The target was an HMA domain-containing protein from a Planctomycetota bacterium.

Target sequence: MSIYKLTNLESNTPKKEQEKLSSALNKLSGVTSSKLSPERKEFSLECSGTAPSFDAVKSACTGAGFQLQPQADKQPQGQQQKQK

Starting antibody Fv, with VH and VL each numbered sequentially: VH: QVQLQESGPGLVKPSETLSLTCTVSGGSISSSNYYWGWIRQPPGKGLEWIGSIYYSGSTYYNPSLKSRVTISVDTSKNQFSLKMNSMTAADTAVYYCARLIPQQIIFDLPRPKIFIDYWGQGTLVTVSS VL: QSALTQPPSVSGAPGQRVAISCTGSSANIGDDNLVHWYQQLPRTAPKLLIYGTSKRASGVPDRFSGSQSGTSASLVITGLQPEDEADYFCQSNDDSLHAAVFGTGTKVTVL

Predicted starting complex, target first:
């Protein structure tokens, strides 16, 4: 289970928009379930096998109108390759 | 590995109540990750979702059947059950119990969207006088 | 009337490609409602084949693939094998009916 934070998920975000986000996440390889917690500005993913890359998760969020917060431990951009 | 086994009578008289039990083995019914459900299939026909239950006792029913369906869970026996009142010939079907994955969990949304990852082998229930 | 419509049957010779459509509505197939697929061999229970539109369940060969566009979904079987002869059902969740809904079913015959 992986936990992710969003900048623009709010307690009053319409349920239909939350369902759109959840469906986009559930299309990602390895994901079996998603749980949205708007009061924490979070979601978590249950995965079978290999979890999706951070970039894949970010793209799914952007496509659904949400912005994924950067990783807390940032590396200089030239050294941080897209992993996974 | 999780296995699901239906048990109950194969013959029910019209107007009587169907009672089926599903025994879960190889895993716990008290998992926060799963719902438990009943699906039926009339002979030679398609599939119909009857309802679902979470191990805490929360139930979700197909609105077309809700008035005559009760699903319950007994965590101490690792079982869940179906009761369906007022049976008619149209209710003749193979009844499956199933493990359901809640594809999405959204706070304050009362019913998750699901798919089925394990099915029982099914039990034929015939409604006949 | 079923909420999801499938052709009653499709057929192909071994090694051929067959495709099964699943047609719904905006209430049950779209950005917020994904399609899942089950295989039912004769006289057996259904088995999960595809979930979340395109993901194969454990042990399902890569000759099975799923896709979804608009209010429709498709299951494609390439390299058709005799053991693929079965009934196939699509399934989604319907926002108007507040229910999980299944397609009408498609019998695949291997010639």
């Amino acid at each position: 289970m992986s936990i992710y934070k969003l900048t623009n998920l709010e307690s009053n975000t319409p349920k239909k928009e939350q369902e759109k986000l959840s469906s986009a996440l559930n299309k990602l390889s390895g994901v079996t379930s998603s749980k949205l917690s708007p009061e924490r500005k979070e979601f978590s993913l249950e995965c079978s096998g290999t979890a999706p890359s951070f970039d894949a998760v970010k793209s799914a969020c952007t496509g659904a109108g949400f912005q994924l917060q950067p990783q807390a431990d940032k590396q200089p951009q030239g050294q941080q390759q897209k992993q996974k | 590995q999780v296995q699901l086994q239906e048990s109950g009578p194969g013959l029910v008289k019209p107007s009587e109540t169907l009672s089926l039990t599903c025994t879960v083995s190889g895993g716990s019914i008290s998992s926060s990750n799963y719902y438990w459900g009943w699906i039926r299939q009339p002979p030679g026909k398609g599939l119909e979702w009857i309802g679902s239950i979470y191990y805490s006792g929360s139930t979700y029913y197909n609105p077309s059947l809700k008035s005559r369906v009760t699903i319950s869970v007994d965590t101490s026996k690792n079982q869940f059950s179906l009761k369906m009142n007022s049976m008619t010939a149209a209710d003749t079907a193979v009844y499956y119990c199933a493990r359901l994955i809640p594809q999405q969990i959204i706070f304050d949304l009362p019913r998750p969207k699901i798919f089925i990852d394990y099915w029982g082998q099914g039990t034929l229930v015939t409604v006949s006088s | 009337q079923s909420a999801l419509t499938q052709p009653p049957s499709v057929s192909g010779a071994p090694g051929q490609r067959v495709a099964i459509s699943c047609t719904g509505s905006s209430a049950n197939i779209g950005d917020d409602n994904l399609v899942h697929w089950y295989q039912q061999l004769p006289r057996t229970a259904p088995k999960l084949l595809i979930y979340g539109t395109s993901k194969r369940a454990s042990g399902v060969p890569d000759r099975f693939s799923g896709s979804q566009s608009g209010t429709s979904a498709s299951l494609v079987i390439t390299g058709l094998q005799p053991e693929d002869e079965a009934d196939y059902f699509c399934q989604s969740n319907d926002d108007s009916l507040h229910a999980a809904v299944f397609g009408t079913g498609t019998k695949v015959t291997v010639l």

Every structure and outcome described here was computed by a prediction model, and none was measured.

The first step was VL L34D, in CDR-L1, and following it predicted binding to the target was enhanced. The leucine had rested against target helix residues S23, N26 and K27, whereas the aspartate held no steady contact. VH N33 gained packing on target E46, but other contacts disappeared, including the salt bridge from VH K113 to target E19. The contacts did not explain the gain, although an acid may suit a polar patch bearing a lysine better than leucine does. This design became the template, the basis for further substitutions.

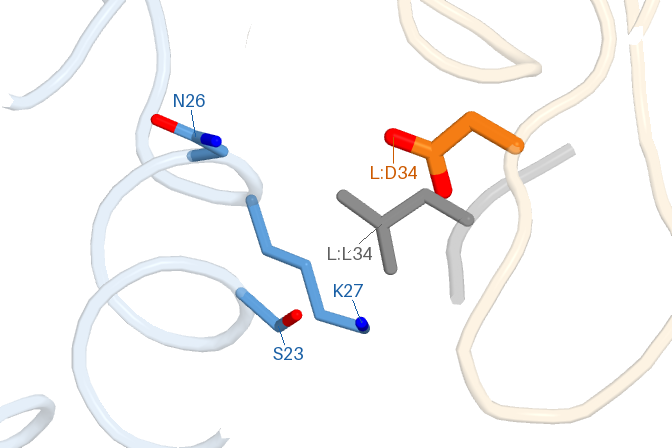
VL L34D is shown with the old side chain in gray, the new one in orange, and target S23, N26 and K27 in blue. Here and below, any dashes link polar atoms that lie close in one sampled model; the text goes by what most predictions agree on, which may be fewer bonds.

Binding after VH Q104Y, in CDR-H3, was predicted to be far worse than that of the template. The glutamine had packed against target S22 and hydrogen-bonded to S23. The tyrosine still touched target S22, but bonded to and leaned on E19. A bulky ring probably fitted this part of the helix less well than a flexible amide, despite the new bond. The template was unchanged.

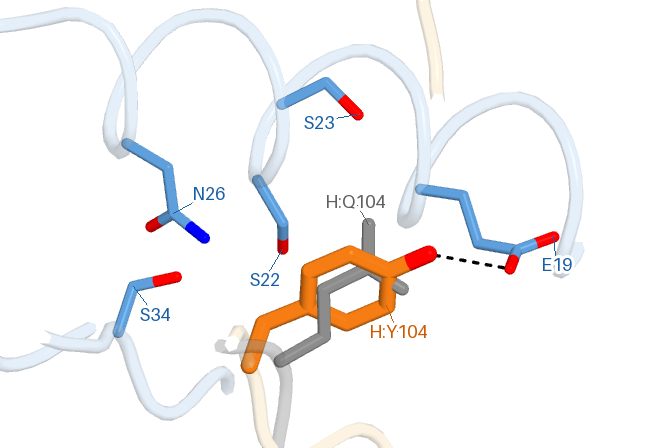
VH Q104Y is shown with target E19, S22, S23, N26 and S34.

Next came VH Q104I, and the predicted outcome was a large loss of affinity. Isoleucine kept the packing on target S22, but its side chain could not hydrogen-bond, and VH I106 lost touch with target L36. Salt bridges gained from VH K113 to target E19 and from VL D34 to target K27 did not compensate. Packing alone seemed insufficient at this position, and the glutamine stayed.

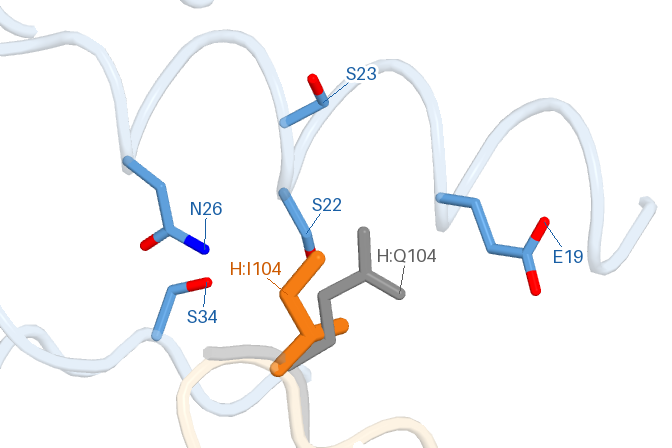
VH Q104I is shown among target E19, S22, S23, N26 and S34.

Following VH P102V + VH I114V, both in CDR-H3, modelled binding was enhanced. VH V102 kept the proline's backbone hydrogen bond to target S33, and neither residue at VH 114 had a lasting contact. The packing of VH N33 on target E46 was lost. Replacing proline frees the backbone and may have let the loop settle better, but the contacts offered no clear reason, and neither substitution could be credited alone. Both entered the template.

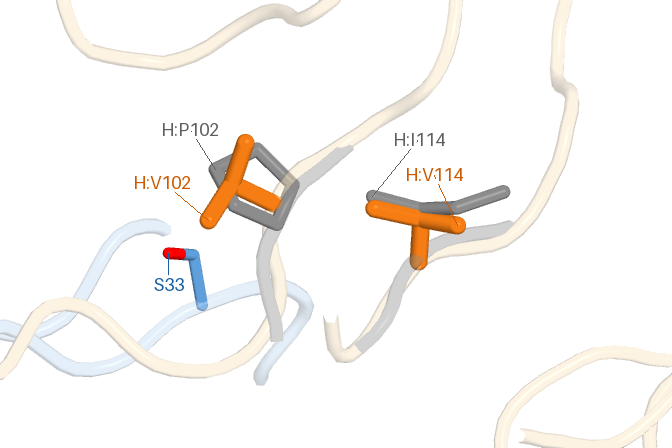
VH P102V + VH I114V is shown with target S33.

With VH I105F, also in CDR-H3, binding was predicted to be better than the template's. Both residues paired their backbone with that of target strand residues S34 and L36 and laid their side chain against K35. With phenylalanine, VH F107 gained a backbone bond to target L36, and VH Q104 a hydrogen bond to target S22. A flat ring plausibly covered the lysine's long hydrocarbon stem better and steadied the strand pairing. VH F105 was carried forward.

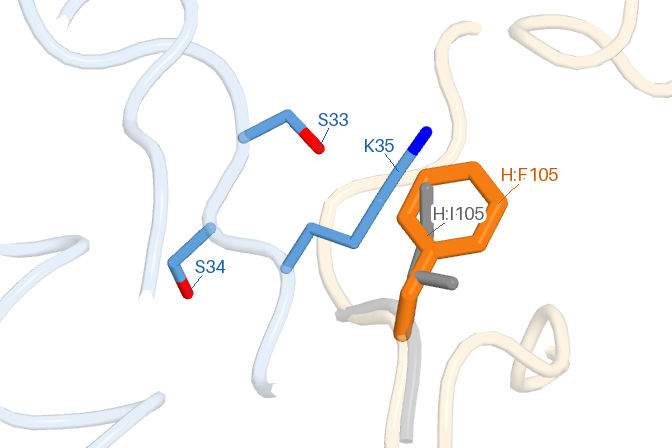
VH I105F is shown beside target S33, S34 and K35.

VH Q104Y was then tried on this newer template, and the predicted result was a large loss of affinity. The glutamine had both touched and hydrogen-bonded to target S22. The tyrosine design could not be placed reliably on the target, so there were no new contacts to interpret, and it was set aside.

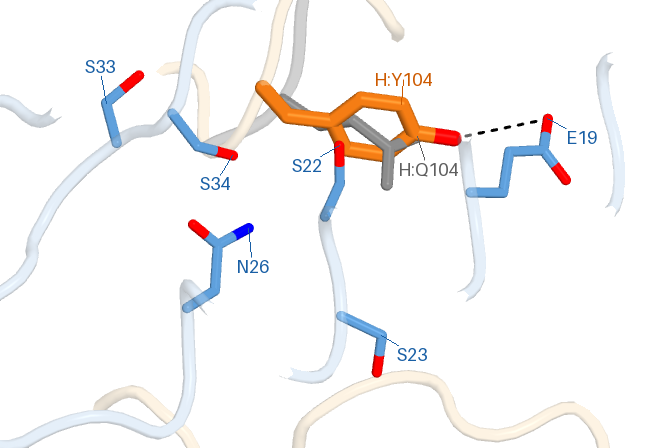
VH Q104Y is shown with target E19, S22, S23, N26, S33 and S34.

Following VH Q104Y + VH D108G, computed binding was greatly reduced. The tyrosine lay against target S22, S23 and N26 without the glutamine's hydrogen bond. Further along CDR-H3, VH D108 had bonded to the backbone of target L36 and to S37, whereas glycine only grazed L36. That may have loosened the strand pairing, but the tyrosine alone had already been very costly, so the glycine's share was unknown. Neither was kept.

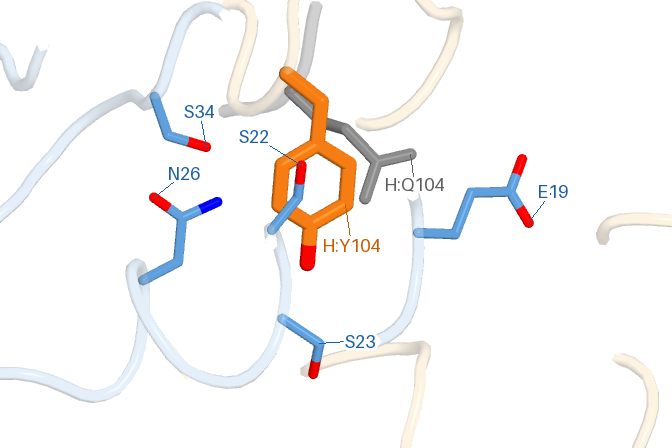
VH Q104Y is shown near target E19, S22, S23, N26 and S34.

Binding after VH V102P + VH Q104Y was expected to be far weaker than the template's. The restored proline merely brushed target T32 and S33, without the valine's backbone bond. The tyrosine hydrogen-bonded to target E19 in place of S22, and VH I106 lost its packing on target E19. Proline therefore did not rescue the tyrosine, and the template stood.

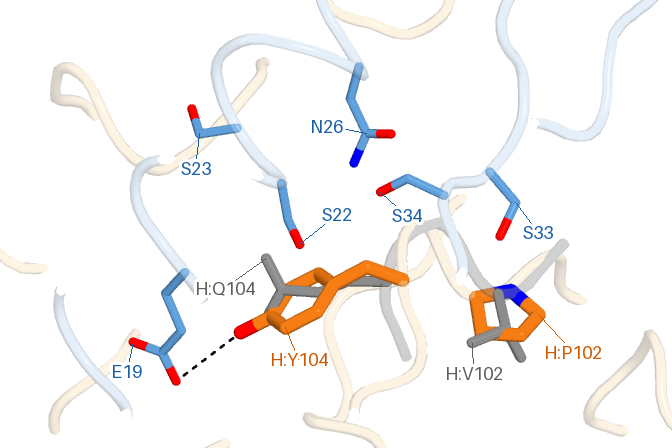
VH V102P + VH Q104Y is shown with target E19, S22, S23, N26, S33 and S34.

The next step was the reversion VL D34L, and its predicted outcome was a loss of affinity. The aspartate had scarcely reached target N26 and K27, while leucine packed against both. However, VL K55 in CDR-L2 lost its hydrogen bond to the backbone of target V31. As in the first step, more contact at VL 34 was not an advantage, perhaps because leucine covered polar groups without offering them a partner. The aspartate was retained.

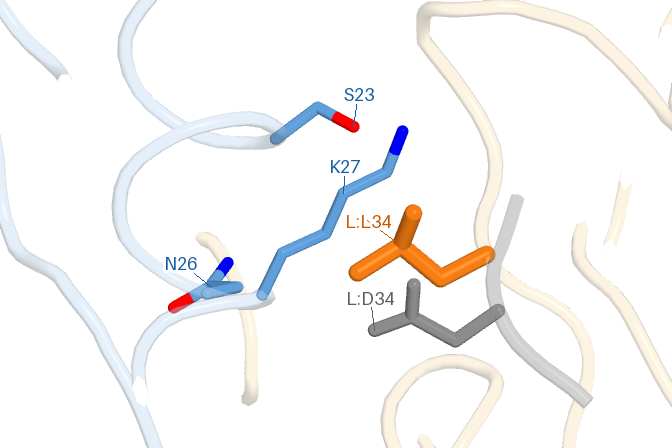
VL D34L is shown beside target S23, N26 and K27.

Following VL Y51L, a framework substitution, predicted binding was essentially unaltered. The tyrosine had rested on target T32, and the smaller leucine made only glancing contact with it. This suggested that the ring's packing contributed little in this setting. With nothing gained, the template kept its tyrosine.

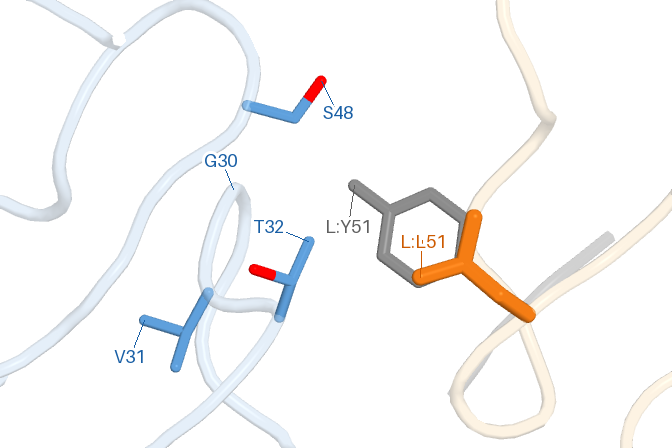
VL Y51L is shown with target G30, V31, T32 and S48.

With VH Q104Y + VL D34L, modelled binding was far worse than that of the template. No dependable arrangement of the complex emerged, so neither new side chain could be assigned contacts. Each substitution had been unfavorable alone, and combining them brought no sign of compensation. Both were dropped.

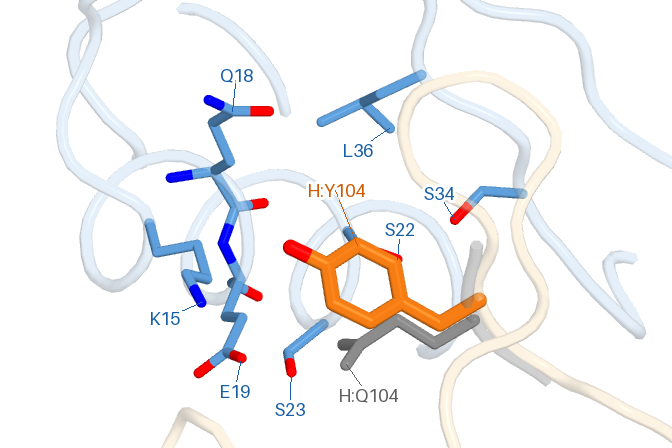
VH Q104Y is shown with target K15, Q18, E19, S22, S23, S34 and L36.

For VH F105Y, the prediction was a large loss of affinity. Tyrosine preserved the backbone bonds to target S34 and L36 and the packing on K35, and VL D32 even gained a hydrogen bond to target S23. The contacts thus left the loss unexplained. One possibility was that the added hydroxyl gave up water without finding a partner. Phenylalanine remained in the template.

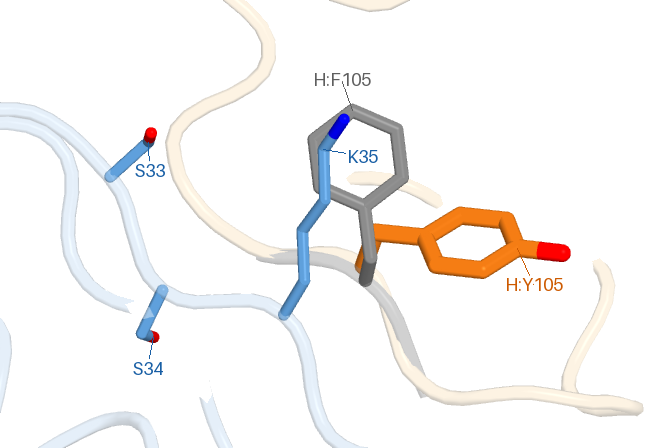
VH F105Y is shown beside target S33, S34 and K35.

Following VH F105G, predicted binding was sharply reduced. Glycine still paired with the backbone of target S34 and L36, but had no side chain to cover K35 and probably made the loop more flexible. It was not adopted. Taken with isoleucine and tyrosine, it suggested that backbone pairing here needed the support of a large, wholly nonpolar side chain.

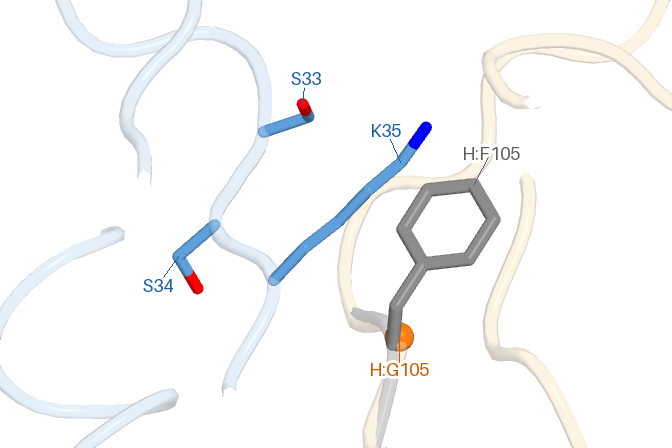
VH F105G is shown with target S33, S34 and K35.

Binding after VH F115L, in CDR-H3, was computed to be far poorer than the template's. The phenylalanine had packed against target T32, and leucine did not hold that contact. VL Y51 also came away from target T32, while the hydrogen bond from VH Q104 moved from target S22 to S23. Since weakening the VL Y51 contact had been tolerated, the VH F115 ring seemed the more important one, perhaps also as a brace for the loop. It stayed in place.

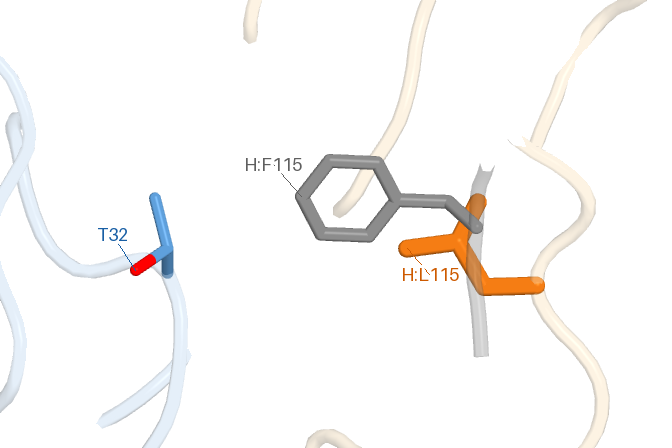
VH F115L is shown next to target T32.

Then came VL D32Q, in CDR-L1, with a large predicted loss of affinity. The aspartate had only skimmed target K20 and S23. Glutamine did more, packing on target E19 and hydrogen-bonding to the backbone of K20, so the direct contacts did not account for the result. Removing a negative charge near target K16 and K20 may have cost a longer-range attraction. The template kept the aspartate.

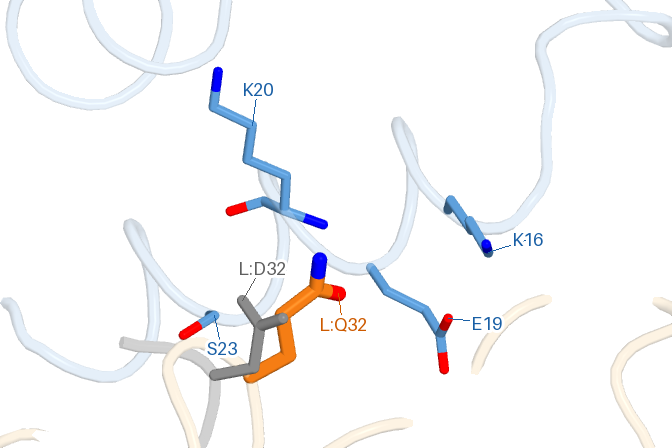
VL D32Q is shown with target K16, E19, K20 and S23.

Following VH I116F, in CDR-H3, modelled binding was greatly reduced. Neither side chain engaged the target steadily. Elsewhere, VL D31 gained a salt bridge to target K16 and VL D32 a hydrogen bond to target S23, neither of which explained a loss. The larger ring may have disturbed packing within the antibody at the base of the loop. Isoleucine was retained.

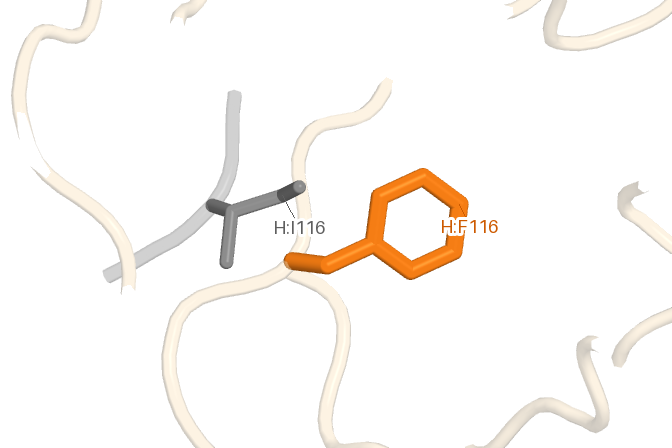
VH I116F is shown with no target residue close enough to be drawn.

With VH R111G + VL D34L, binding was predicted to fall far below that of the template. Glycine removed the salt bridge between VH R111, in CDR-H3, and target E19, while leucine settled against target S23, N26 and K27. Bonds from VH F107 to target L36 and from VL K55 to target V31 also disappeared. VL D34L alone had cost less, which suggested that the arginine mattered, through its charge or its effect on loop shape. Neither substitution was kept.

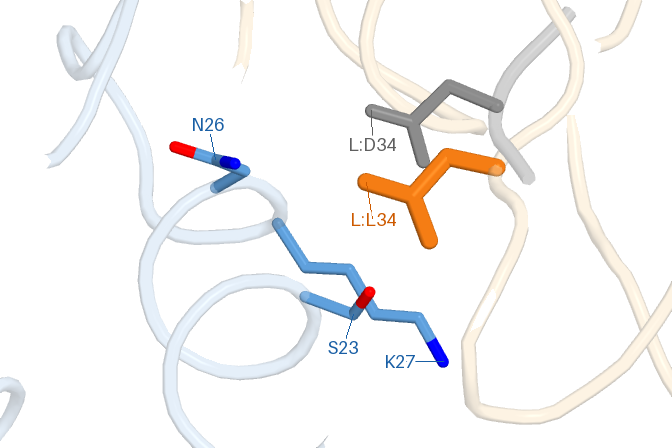
VL D34L is shown with target S23, N26 and K27.

For VH Q104Y + VL Y51L, the predicted outcome was a large loss of affinity. The modelled complex was too uncertain to show what became of the contacts with target S22 and T32. VL Y51L alone had been neutral and VH Q104Y alone very damaging, so the latter was the likelier cause. The template was unchanged.

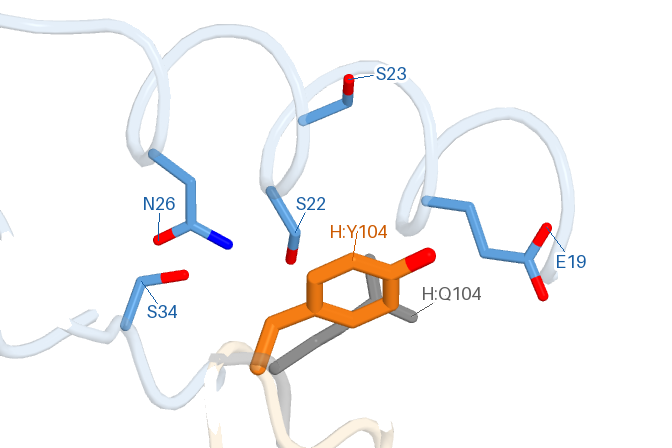
VH Q104Y is shown among target E19, S22, S23, N26 and S34.

The best design overall carried VH P102V + VH I105F + VH I114V + VL L34D. It was predicted to bind far better than the starting antibody, and its interface was modelled with confidence.

Final sequence: VH: QVQLQESGPGLVKPSETLSLTCTVSGGSISSSNYYWGWIRQPPGKGLEWIGSIYYSGSTYYNPSLKSRVTISVDTSKNQFSLKMNSMTAADTAVYYCARLIVQQFIFDLPRPKVFIDYWGQGTLVTVSS VL: QSALTQPPSVSGAPGQRVAISCTGSSANIGDDNDVHWYQQLPRTAPKLLIYGTSKRASGVPDRFSGSQSGTSASLVITGLQPEDEADYFCQSNDDSLHAAVFGTGTKVTVL

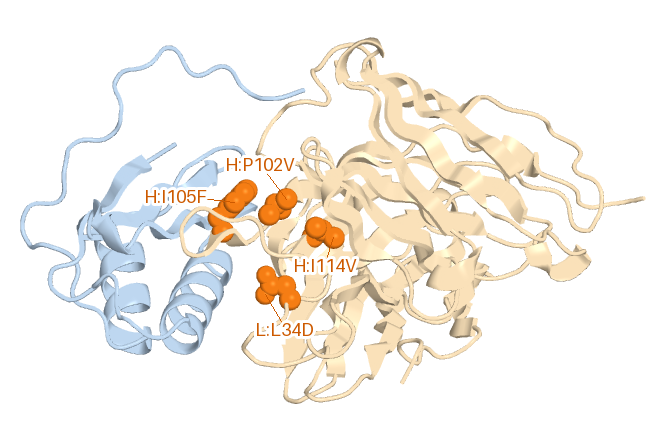
The whole final complex is shown with the target in pale blue, the binder in pale orange, and the side chains that differ from the start as orange spheres.

The predictions favored a CDR-H3 that ran along the target's strand, with VH Q103, F105, F107 and D108 pairing backbone to backbone with target S34 or L36. Among the side chains tried, phenylalanine suited VH 105, over target K35, and VH 115, against target T32. Facing the target's helix, they favored a hydrogen-bonding glutamine at VH 104 for target S22 and probably an arginine at VH 111 for target E19. VH I106 and F107 added nonpolar packing, and VL K55 bonded to the backbone of target N26, L28 and V31, though these positions were never varied. At the margins, aspartate was preferred at VL 32 and VL 34, valines at VH 102 and VH 114 helped as a pair, and VL 51 accepted either tyrosine or leucine.

The predictions argued against tyrosine or isoleucine at VH 104, a hydroxyl or a missing side chain at VH 105, a smaller leucine at VH 115 and a bulkier phenylalanine at VH 116. They also disfavored trading the acids at VL 32 and VL 34 for the neutral residues tried, even though those touched the target more.